Interviewer: The target is a lipoyl-binding domain-containing protein from Eubacterium: MKVPILIDHRAAPVIKDENVCECKKEPVLMTYKKAVIYWQKEMGASVSRGELVAEGEIEKQSIAVTAPSDGILSEICVMDGQKAGVDMPLGYIESED

The starting minibinder is: SEMAEIMRLTALTIEAALRGDDEGFRRYMRELREFMQRAGYPDYPNIFLQLVRFKLAVRRARQ

Computed backbone of the complex, before any changes:
């Protein structure tokens, strides 16, 4: 089954410095915004639900994009360095179900 | 020839799927994709989607 990879309206930030304050751990609101996409998995990679598959860079923040299901990354719709918002799939996972 | 190399890489990808080698499957998929791009071969019908579906079918058969 084909499952779209989407940016969440309330995207979890990617925290790279564990000493950051709690206010920087809040969700990034993606309504009306776009992020530059950087994939962390390639086509053919096996993924688990919730696993990081891409990062989105927006302004001075990074957001996590996670797998919606267990499966295999089967299609890339948005290439590295391209912008995407909540209104489009970034790629697809062929689900184990 | 180019077709022979495509067939070889496809067979290696299938073999990785059959033995449950997730990393091998990913690597051979990448090699096949990169070779086809360099050789200018069209992506028809979408061999990569078919390989992914084959691997998932093998996983189901193993339970």
């Amino acid at each position: 089954m084909k499952v779209p990879i989407l940016i969440d309206h309330r995207a979890a930030p990617v925290i790279k410095d564990e000493n950051v304050c709690e206010c920087k751990k809040e969700p990034v609101l993606m309504t009306y915004k776009k992020a530059v996409i950087y994939w962390q998995k390639e086509m053919g990679a096996s993924v688990s639900r919730g696993e990081l598959v891409a990062e989105g860079e927006i302004e001075k923040q990074s957001i996590a994009v996670t797998a919606p299901s267990d499966g295999i990354l089967s299609e890339i719709c948005v290439m590295d360095g391209q912008k995407a918002g909540v209104d489009m799939p970034l790629g697809y996972i062929e689900s184990e179900d | 020839s180019e077709m022979a190399e495509i067939m070889r890489l496809t067979a290696l990808t299938i073999e990785a799927a059959l033995r449950g080698d997730d990393e091998g499957f990913r690597r051979y998929m990448r090699e096949l994709r990169e070779f086809m791009q360099r050789a200018g071969y069209p992506d028809y019908p979408n061999i990569f989607l078919q390989l992914v579906r084959f691997k998932l079918a093998v996983r189901r058969a193993r339970q």

Designer: All structures and binding changes here are computed predictions, not measurements.

Interviewer: Is binding diminished in the binder mutant F48W+L49F+K55G?

Designer: Yes, predicted binding is greatly diminished. In the starting design, our incumbent, Phe48 rests on target Met43, Leu49 grazes target Ser74 and Glu94, and Lys55 lies against target Ile72. The mutant has no reliable pose. Larger rings may crowd the interface, or glycine may loosen the binder's third helix.

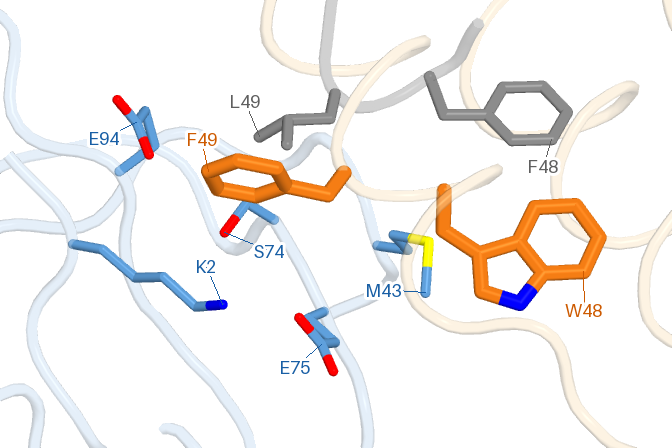
L49F and F48W near target Met43, Ser74 and Glu94, with old side chains gray, new ones orange and target residues blue. Each close-up shows one of several predicted models, with close polar atoms joined by dashes; the text goes by what most predictions agree on, which may be fewer bonds.

Interviewer: Tell me what P42R+F48L+K55F does to affinity.

Designer: It sharply lowers predicted affinity, leaving the placement uncertain. Binder Pro42 sits in a loop without lasting target contact, so I suspect the changes facing target Met43 and Ile72, though the effects cannot be separated.

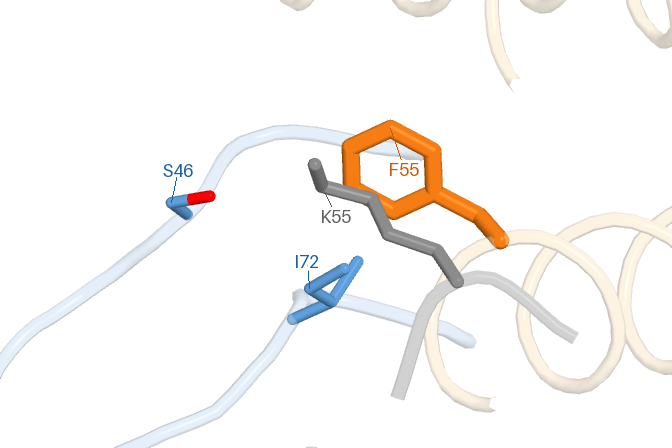
K55F beside target Ser46 and Ile72.

Interviewer: Does M29I compromise recognition of the target?

Designer: No, modelled recognition is about the same, and the incumbent stays. Met29, in the binder's second helix, only brushes target Met43 and Gly44, while isoleucine sits against both. Binder Arg33 loses its salt bridge to target Glu42, perhaps offsetting that gain.

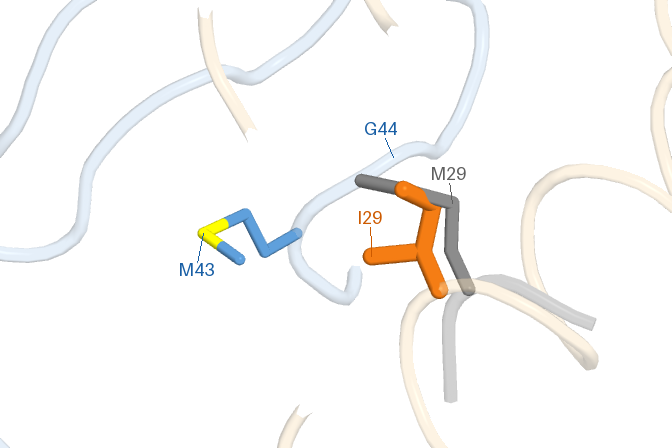
M29I beside target Met43 and Gly44.

Interviewer: Should R26Q+F48M be considered a gain-of-binding mutant?

Designer: No, it is predicted to lose binding. At binder position 26, neutral glutamine trades the salt bridge to target Glu42 for a hydrogen bond and lets go of target Gly44. Binder Met48 still meets target Met43, but binder Arg33 loses its bridge. Either mutation could be responsible.

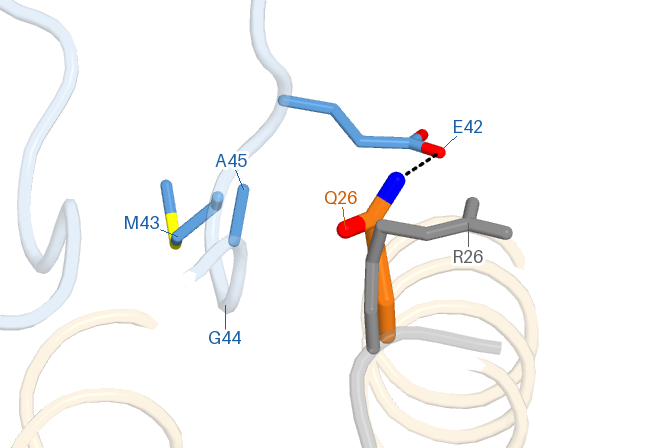
R26Q near target Glu42, Gly44 and Ala45.

Interviewer: What does R53Y+R59T do to binding?

Designer: It weakens predicted binding. In the binder's third helix, Tyr53 touches target Glu94 without the former salt bridge. The short Thr59 gives up a hydrogen bond to target Ser46 and a bridge to target Glu96. Binder Phe48 also leaves target Met43, so several losses coincide.

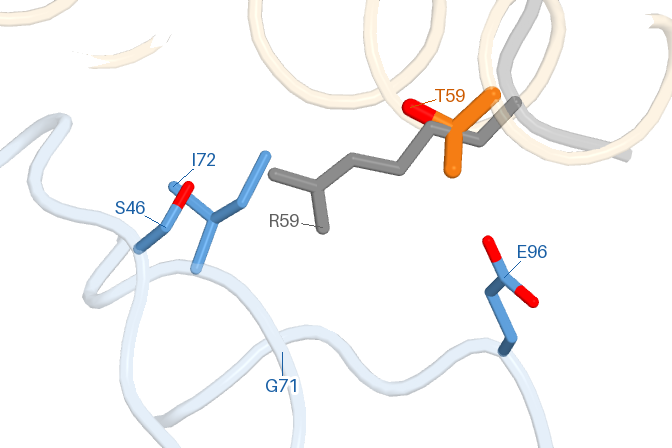
R59T near target Ser46, Ile72 and Glu96.

Interviewer: Is binding diminished with K55F alone?

Designer: Yes, computed binding is diminished. Phenylalanine lies against target Ile72 as lysine does, so the contacts don't explain it. A rigid ring may fit less easily than a flexible chain.

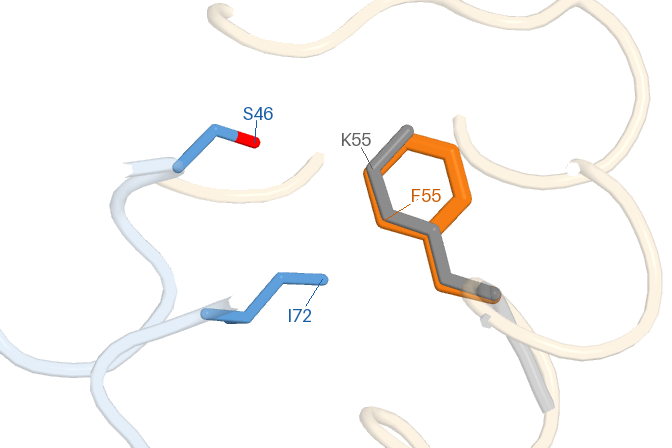
K55F beside target Ser46 and Ile72.

Interviewer: Tell me what K55A does to affinity.

Designer: It raises predicted affinity, and this mutant becomes the incumbent. Alanine scarcely reaches target Ile72, but binder Phe25 and Arg59 now settle against that residue. I infer that a small, helix-friendly side chain lets its neighbors close in.

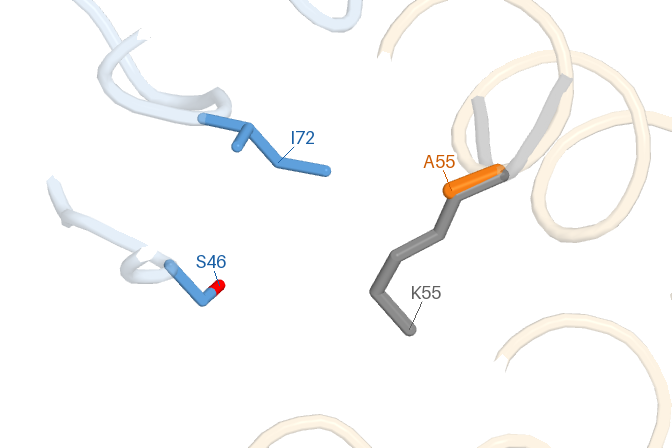
K55A beside target Ser46 and Ile72.

Interviewer: Does adding M29G+R33K compromise recognition?

Designer: Yes, severely, in the prediction. Binder position 29 loses contact with target Gly44, and binder Lys33 keeps target Met43 but not the Glu42 bridge. Binder Phe48 gains target Gly44 and Ser74, while binder Phe25 and Arg30 lose packing. Glycine may unsettle the second helix, though lysine could also contribute.

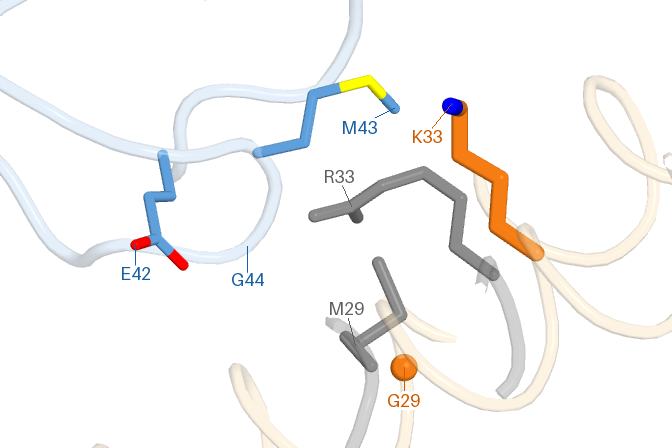
R33K and M29G near target Glu42, Met43 and Gly44.

Interviewer: Should D22T+F48Y+R53A be considered a gain-of-binding mutant?

Designer: No, predicted binding falls steeply, with no dependable pose. The incumbent's Asp22, Phe48 and Arg53 meet target Ser46, Met43 and Glu94, respectively. Alanine cannot keep the Glu94 salt bridge, and tyrosine's hydroxyl may sit poorly in a nonpolar contact, but no single cause is isolated.

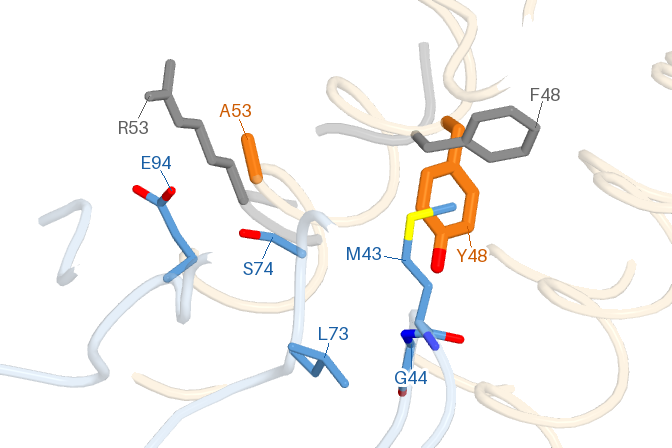
F48Y and R53A, overlaid on the incumbent's pose, near target Met43, Ser74 and Glu94.

Interviewer: What does R30H+V52Y+R59K do to binding?

Designer: It greatly weakens modelled binding, and the placement becomes uncertain. Binder Arg30 and Arg59 ordinarily pair with target Glu42 and Glu96, while binder Val52 nestles among target Ile72, Ser74 and Glu94. Tyrosine may be too large there, and both charge pairs may suffer.

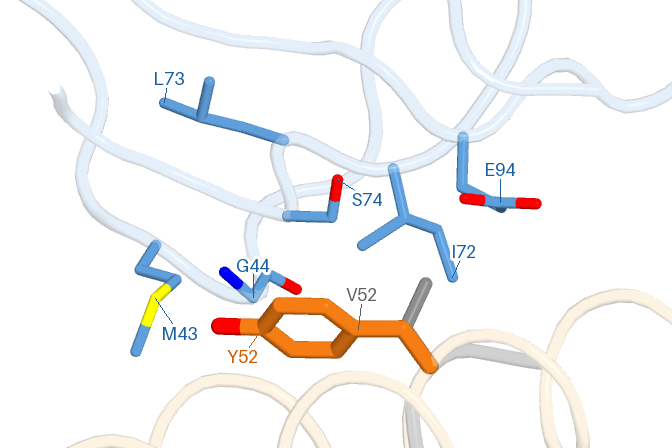
V52Y, overlaid on the incumbent's pose, near target Ile72, Ser74 and Glu94.

Interviewer: Is binding diminished in R26V+M29S+P42S?

Designer: No, predicted binding is enhanced, and all three join K55A in the incumbent. Binder Val26 still covers target Glu42, Gly44 and Ala45, without the salt bridge. Binder Ser29 just skims target Met43, and binder Ser42 makes no lasting contact. Binder Phe48 gains target Gly44 and Ser74, although the binder's Phe25 and Arg30 lose some packing and its Arg33 loses the Glu42 bridge. Smaller side chains may let the helices reseat, but the credit belongs to the set.

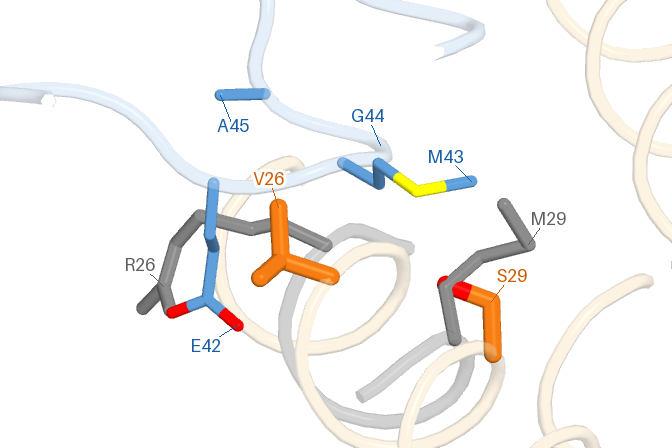
R26V and M29S near target Glu42, Met43, Gly44 and Ala45.

Interviewer: Tell me what P45R+R53K does to affinity.

Designer: It raises computed affinity, so both carry forward. The contacts don't explain why: binder position 45 has no steady target partner before or after, and binder Lys53 touches target Glu94 but loses the salt bridge. Replacing proline might benefit the third helix.

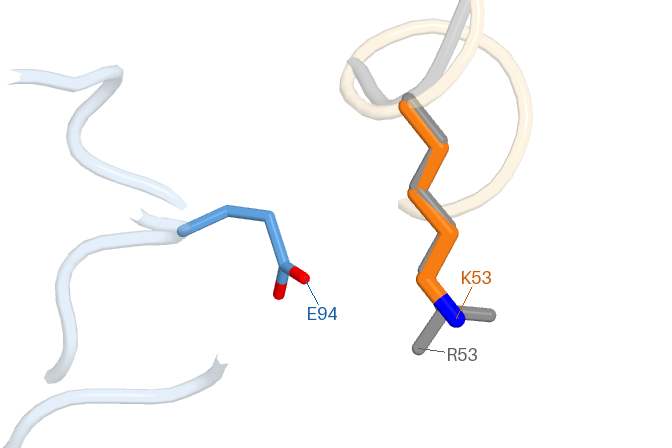
R53K beside target Glu94.

Interviewer: Does the reversion V26R compromise recognition?

Designer: No, predicted recognition is essentially unaffected, so the incumbent keeps valine. Arginine restores the bridge to target Glu42, and other gains include a hydrogen bond from binder Arg33 to the target's Met43 backbone. However, binder Phe25 leaves target Gly44. The bridge appears optional, and valine alone probably doesn't account for the earlier gain.

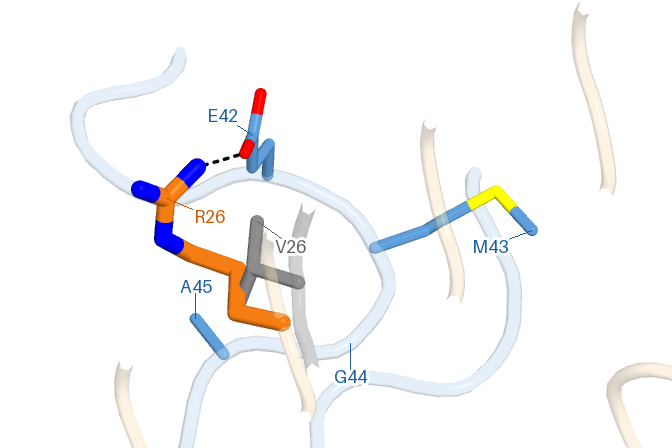
V26R near target Glu42, Gly44 and Ala45.

Interviewer: Should R33K+F48L be considered a gain-of-binding mutant?

Designer: No, a large loss is predicted, with no trustworthy pose. Both original binder residues press on target Met43, and binder Phe48 also spans target Gly44 and Ser74. Leucine and lysine preserve hydrophobicity and charge, which suggests that shape matters at one or both positions.

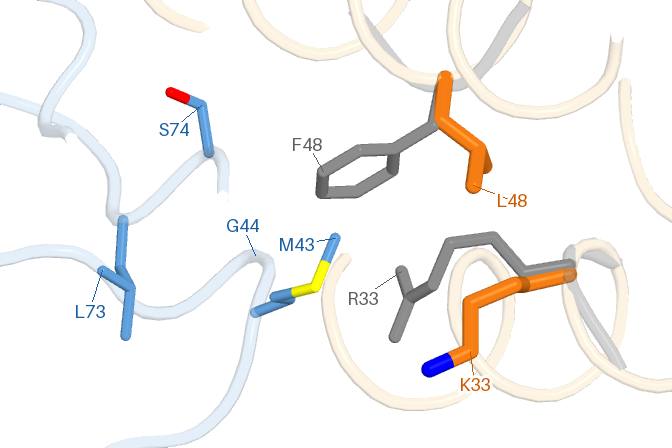
F48L and R33K, overlaid on the incumbent's pose, near target Met43, Gly44 and Ser74.

Interviewer: What does R30K+F48H do to binding?

Designer: It weakens predicted binding drastically, and no clear pose emerges. Lysine may not reproduce binder Arg30's bridge to target Glu42, and the smaller, more polar histidine may cover target Met43 and Gly44 poorly.

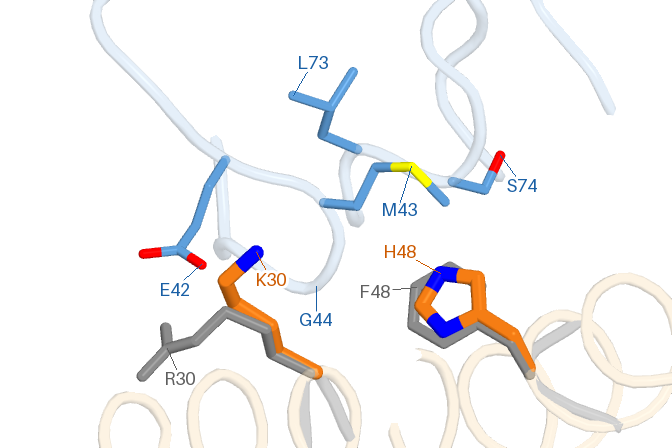
F48H and R30K, overlaid on the incumbent's pose, near target Glu42, Met43 and Ser74.

Interviewer: Is binding diminished in F25Y+R33L+R60S?

Designer: Yes, modelled binding is greatly diminished, and the pose is unresolved. The incumbent's Phe25 rests on target Gly44 and its Arg33 on target Met43, whereas its Arg60 only grazes target Glu96 and Asp97. That makes the added hydroxyl and the shorter leucine my main suspects.

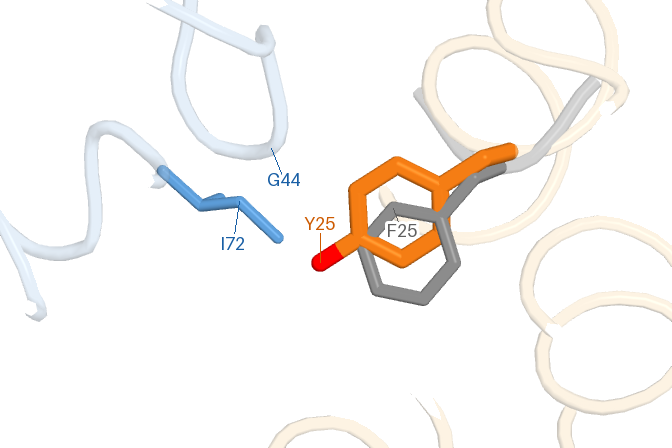
F25Y, overlaid on the incumbent's pose, near target Gly44 and Ile72.

Interviewer: Tell me what D22N+F48N+R60K does to affinity.

Designer: It lowers predicted affinity. Binder Asn48 makes a hydrogen bond to the target's Ser74 backbone, and binder Val52 also reaches that serine, but these apparently cannot replace the ring's broad packing. Binder Asn22 still just brushes target Ser46, and binder Lys60 loses already faint contacts.

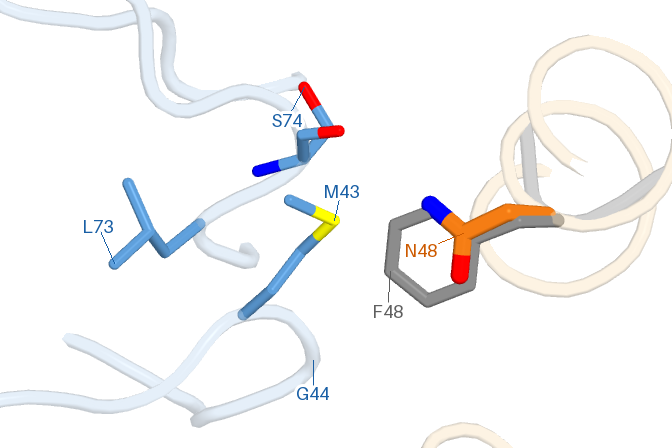
F48N near target Met43, Gly44 and Ser74.

Interviewer: Does R59Y compromise recognition?

Designer: Yes, predicted recognition is badly compromised, with no reliable placement. Binder Arg59 hydrogen-bonds to target Ser46, lies along target Ile72 and pairs with target Glu96. A rigid, neutral tyrosine presumably cannot do all these jobs, and here the loss traces to one mutation.

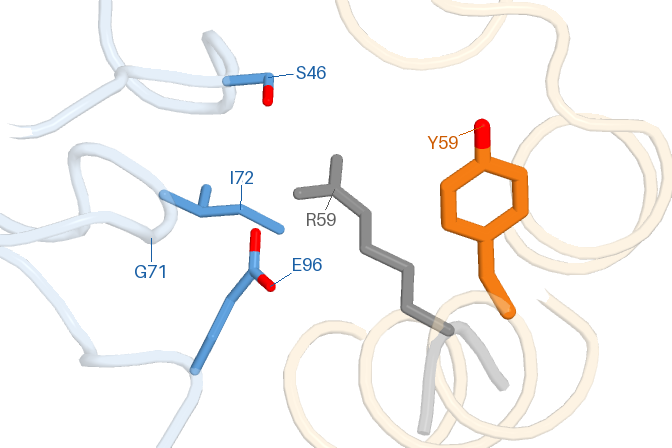
R59Y, overlaid on the incumbent's pose, near target Ser46, Ile72 and Glu96.

Interviewer: Should V26W+R33I be considered a gain-of-binding mutant?

Designer: No, computed binding drops heavily, and the pose is uncertain. Binder Val26 lies over target Glu42, Gly44 and Ala45, where flexible arginine fits but a broad tryptophan may not. Branched isoleucine may also lack binder Arg33's reach to target Met43.

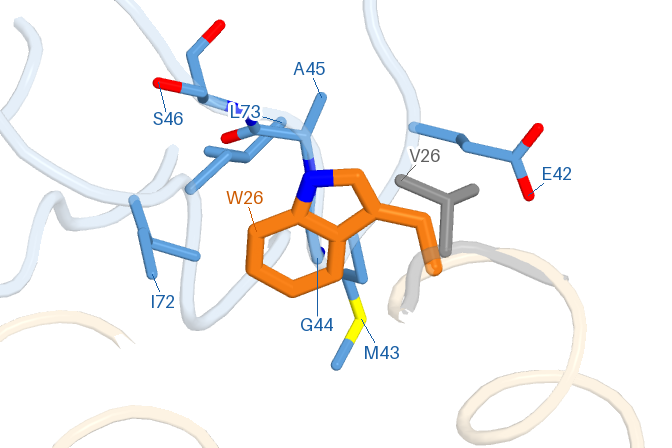
V26W, overlaid on the incumbent's pose, near target Glu42, Gly44 and Ala45.

Interviewer: Which design comes out best overall?

Designer: The one carrying R26V+M29S+P42S+P45R+R53K+K55A. It is predicted to bind far better than the start, with a confidently modelled interface: SEMAEIMRLTALTIEAALRGDDEGFVRYSRELREFMQRAGYSDYRNIFLQLVKFALAVRRARQ

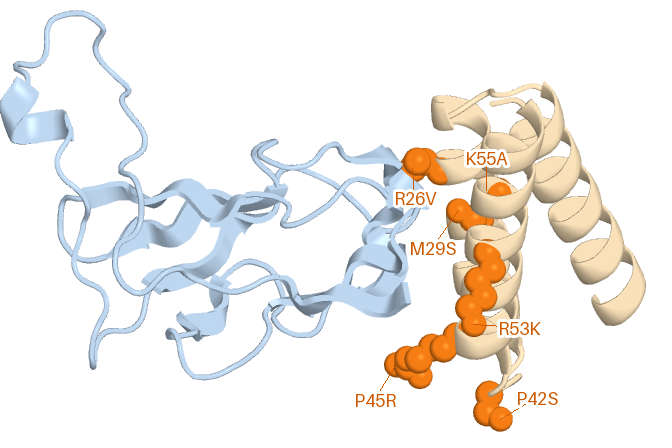
The final complex, with the target pale blue, the binder pale orange and side chains that differ from the start as orange spheres.

Interviewer: What does this target want from a binder?

Designer: The predictions favor two helices fitted closely over target Met43, Gly44 and Ile72. On the binder, that means Phe25 and Phe48 around target Gly44, Arg33 along target Met43, and aliphatic Val52 and Leu56 against target Ile72, though Leu56 is never varied. Every mutant replacing binder Phe48 fares worse, always alongside other mutations.

Among the binder's charged residues, the predictions most clearly favor Arg59, reaching target Ser46 and Glu96, while Arg30 supplies a bridge to target Glu42. Bridges from binder positions 26 and 53 appear dispensable: valine or arginine serves at 26, and lysine at 53.

They also favor alanine at binder position 55, and avoiding aromatic rings at 55 and 59. More tentatively, since the evidence comes from combined mutations, they disfavor large rings at binder positions 26 and 52 and glycine within the contacting helices.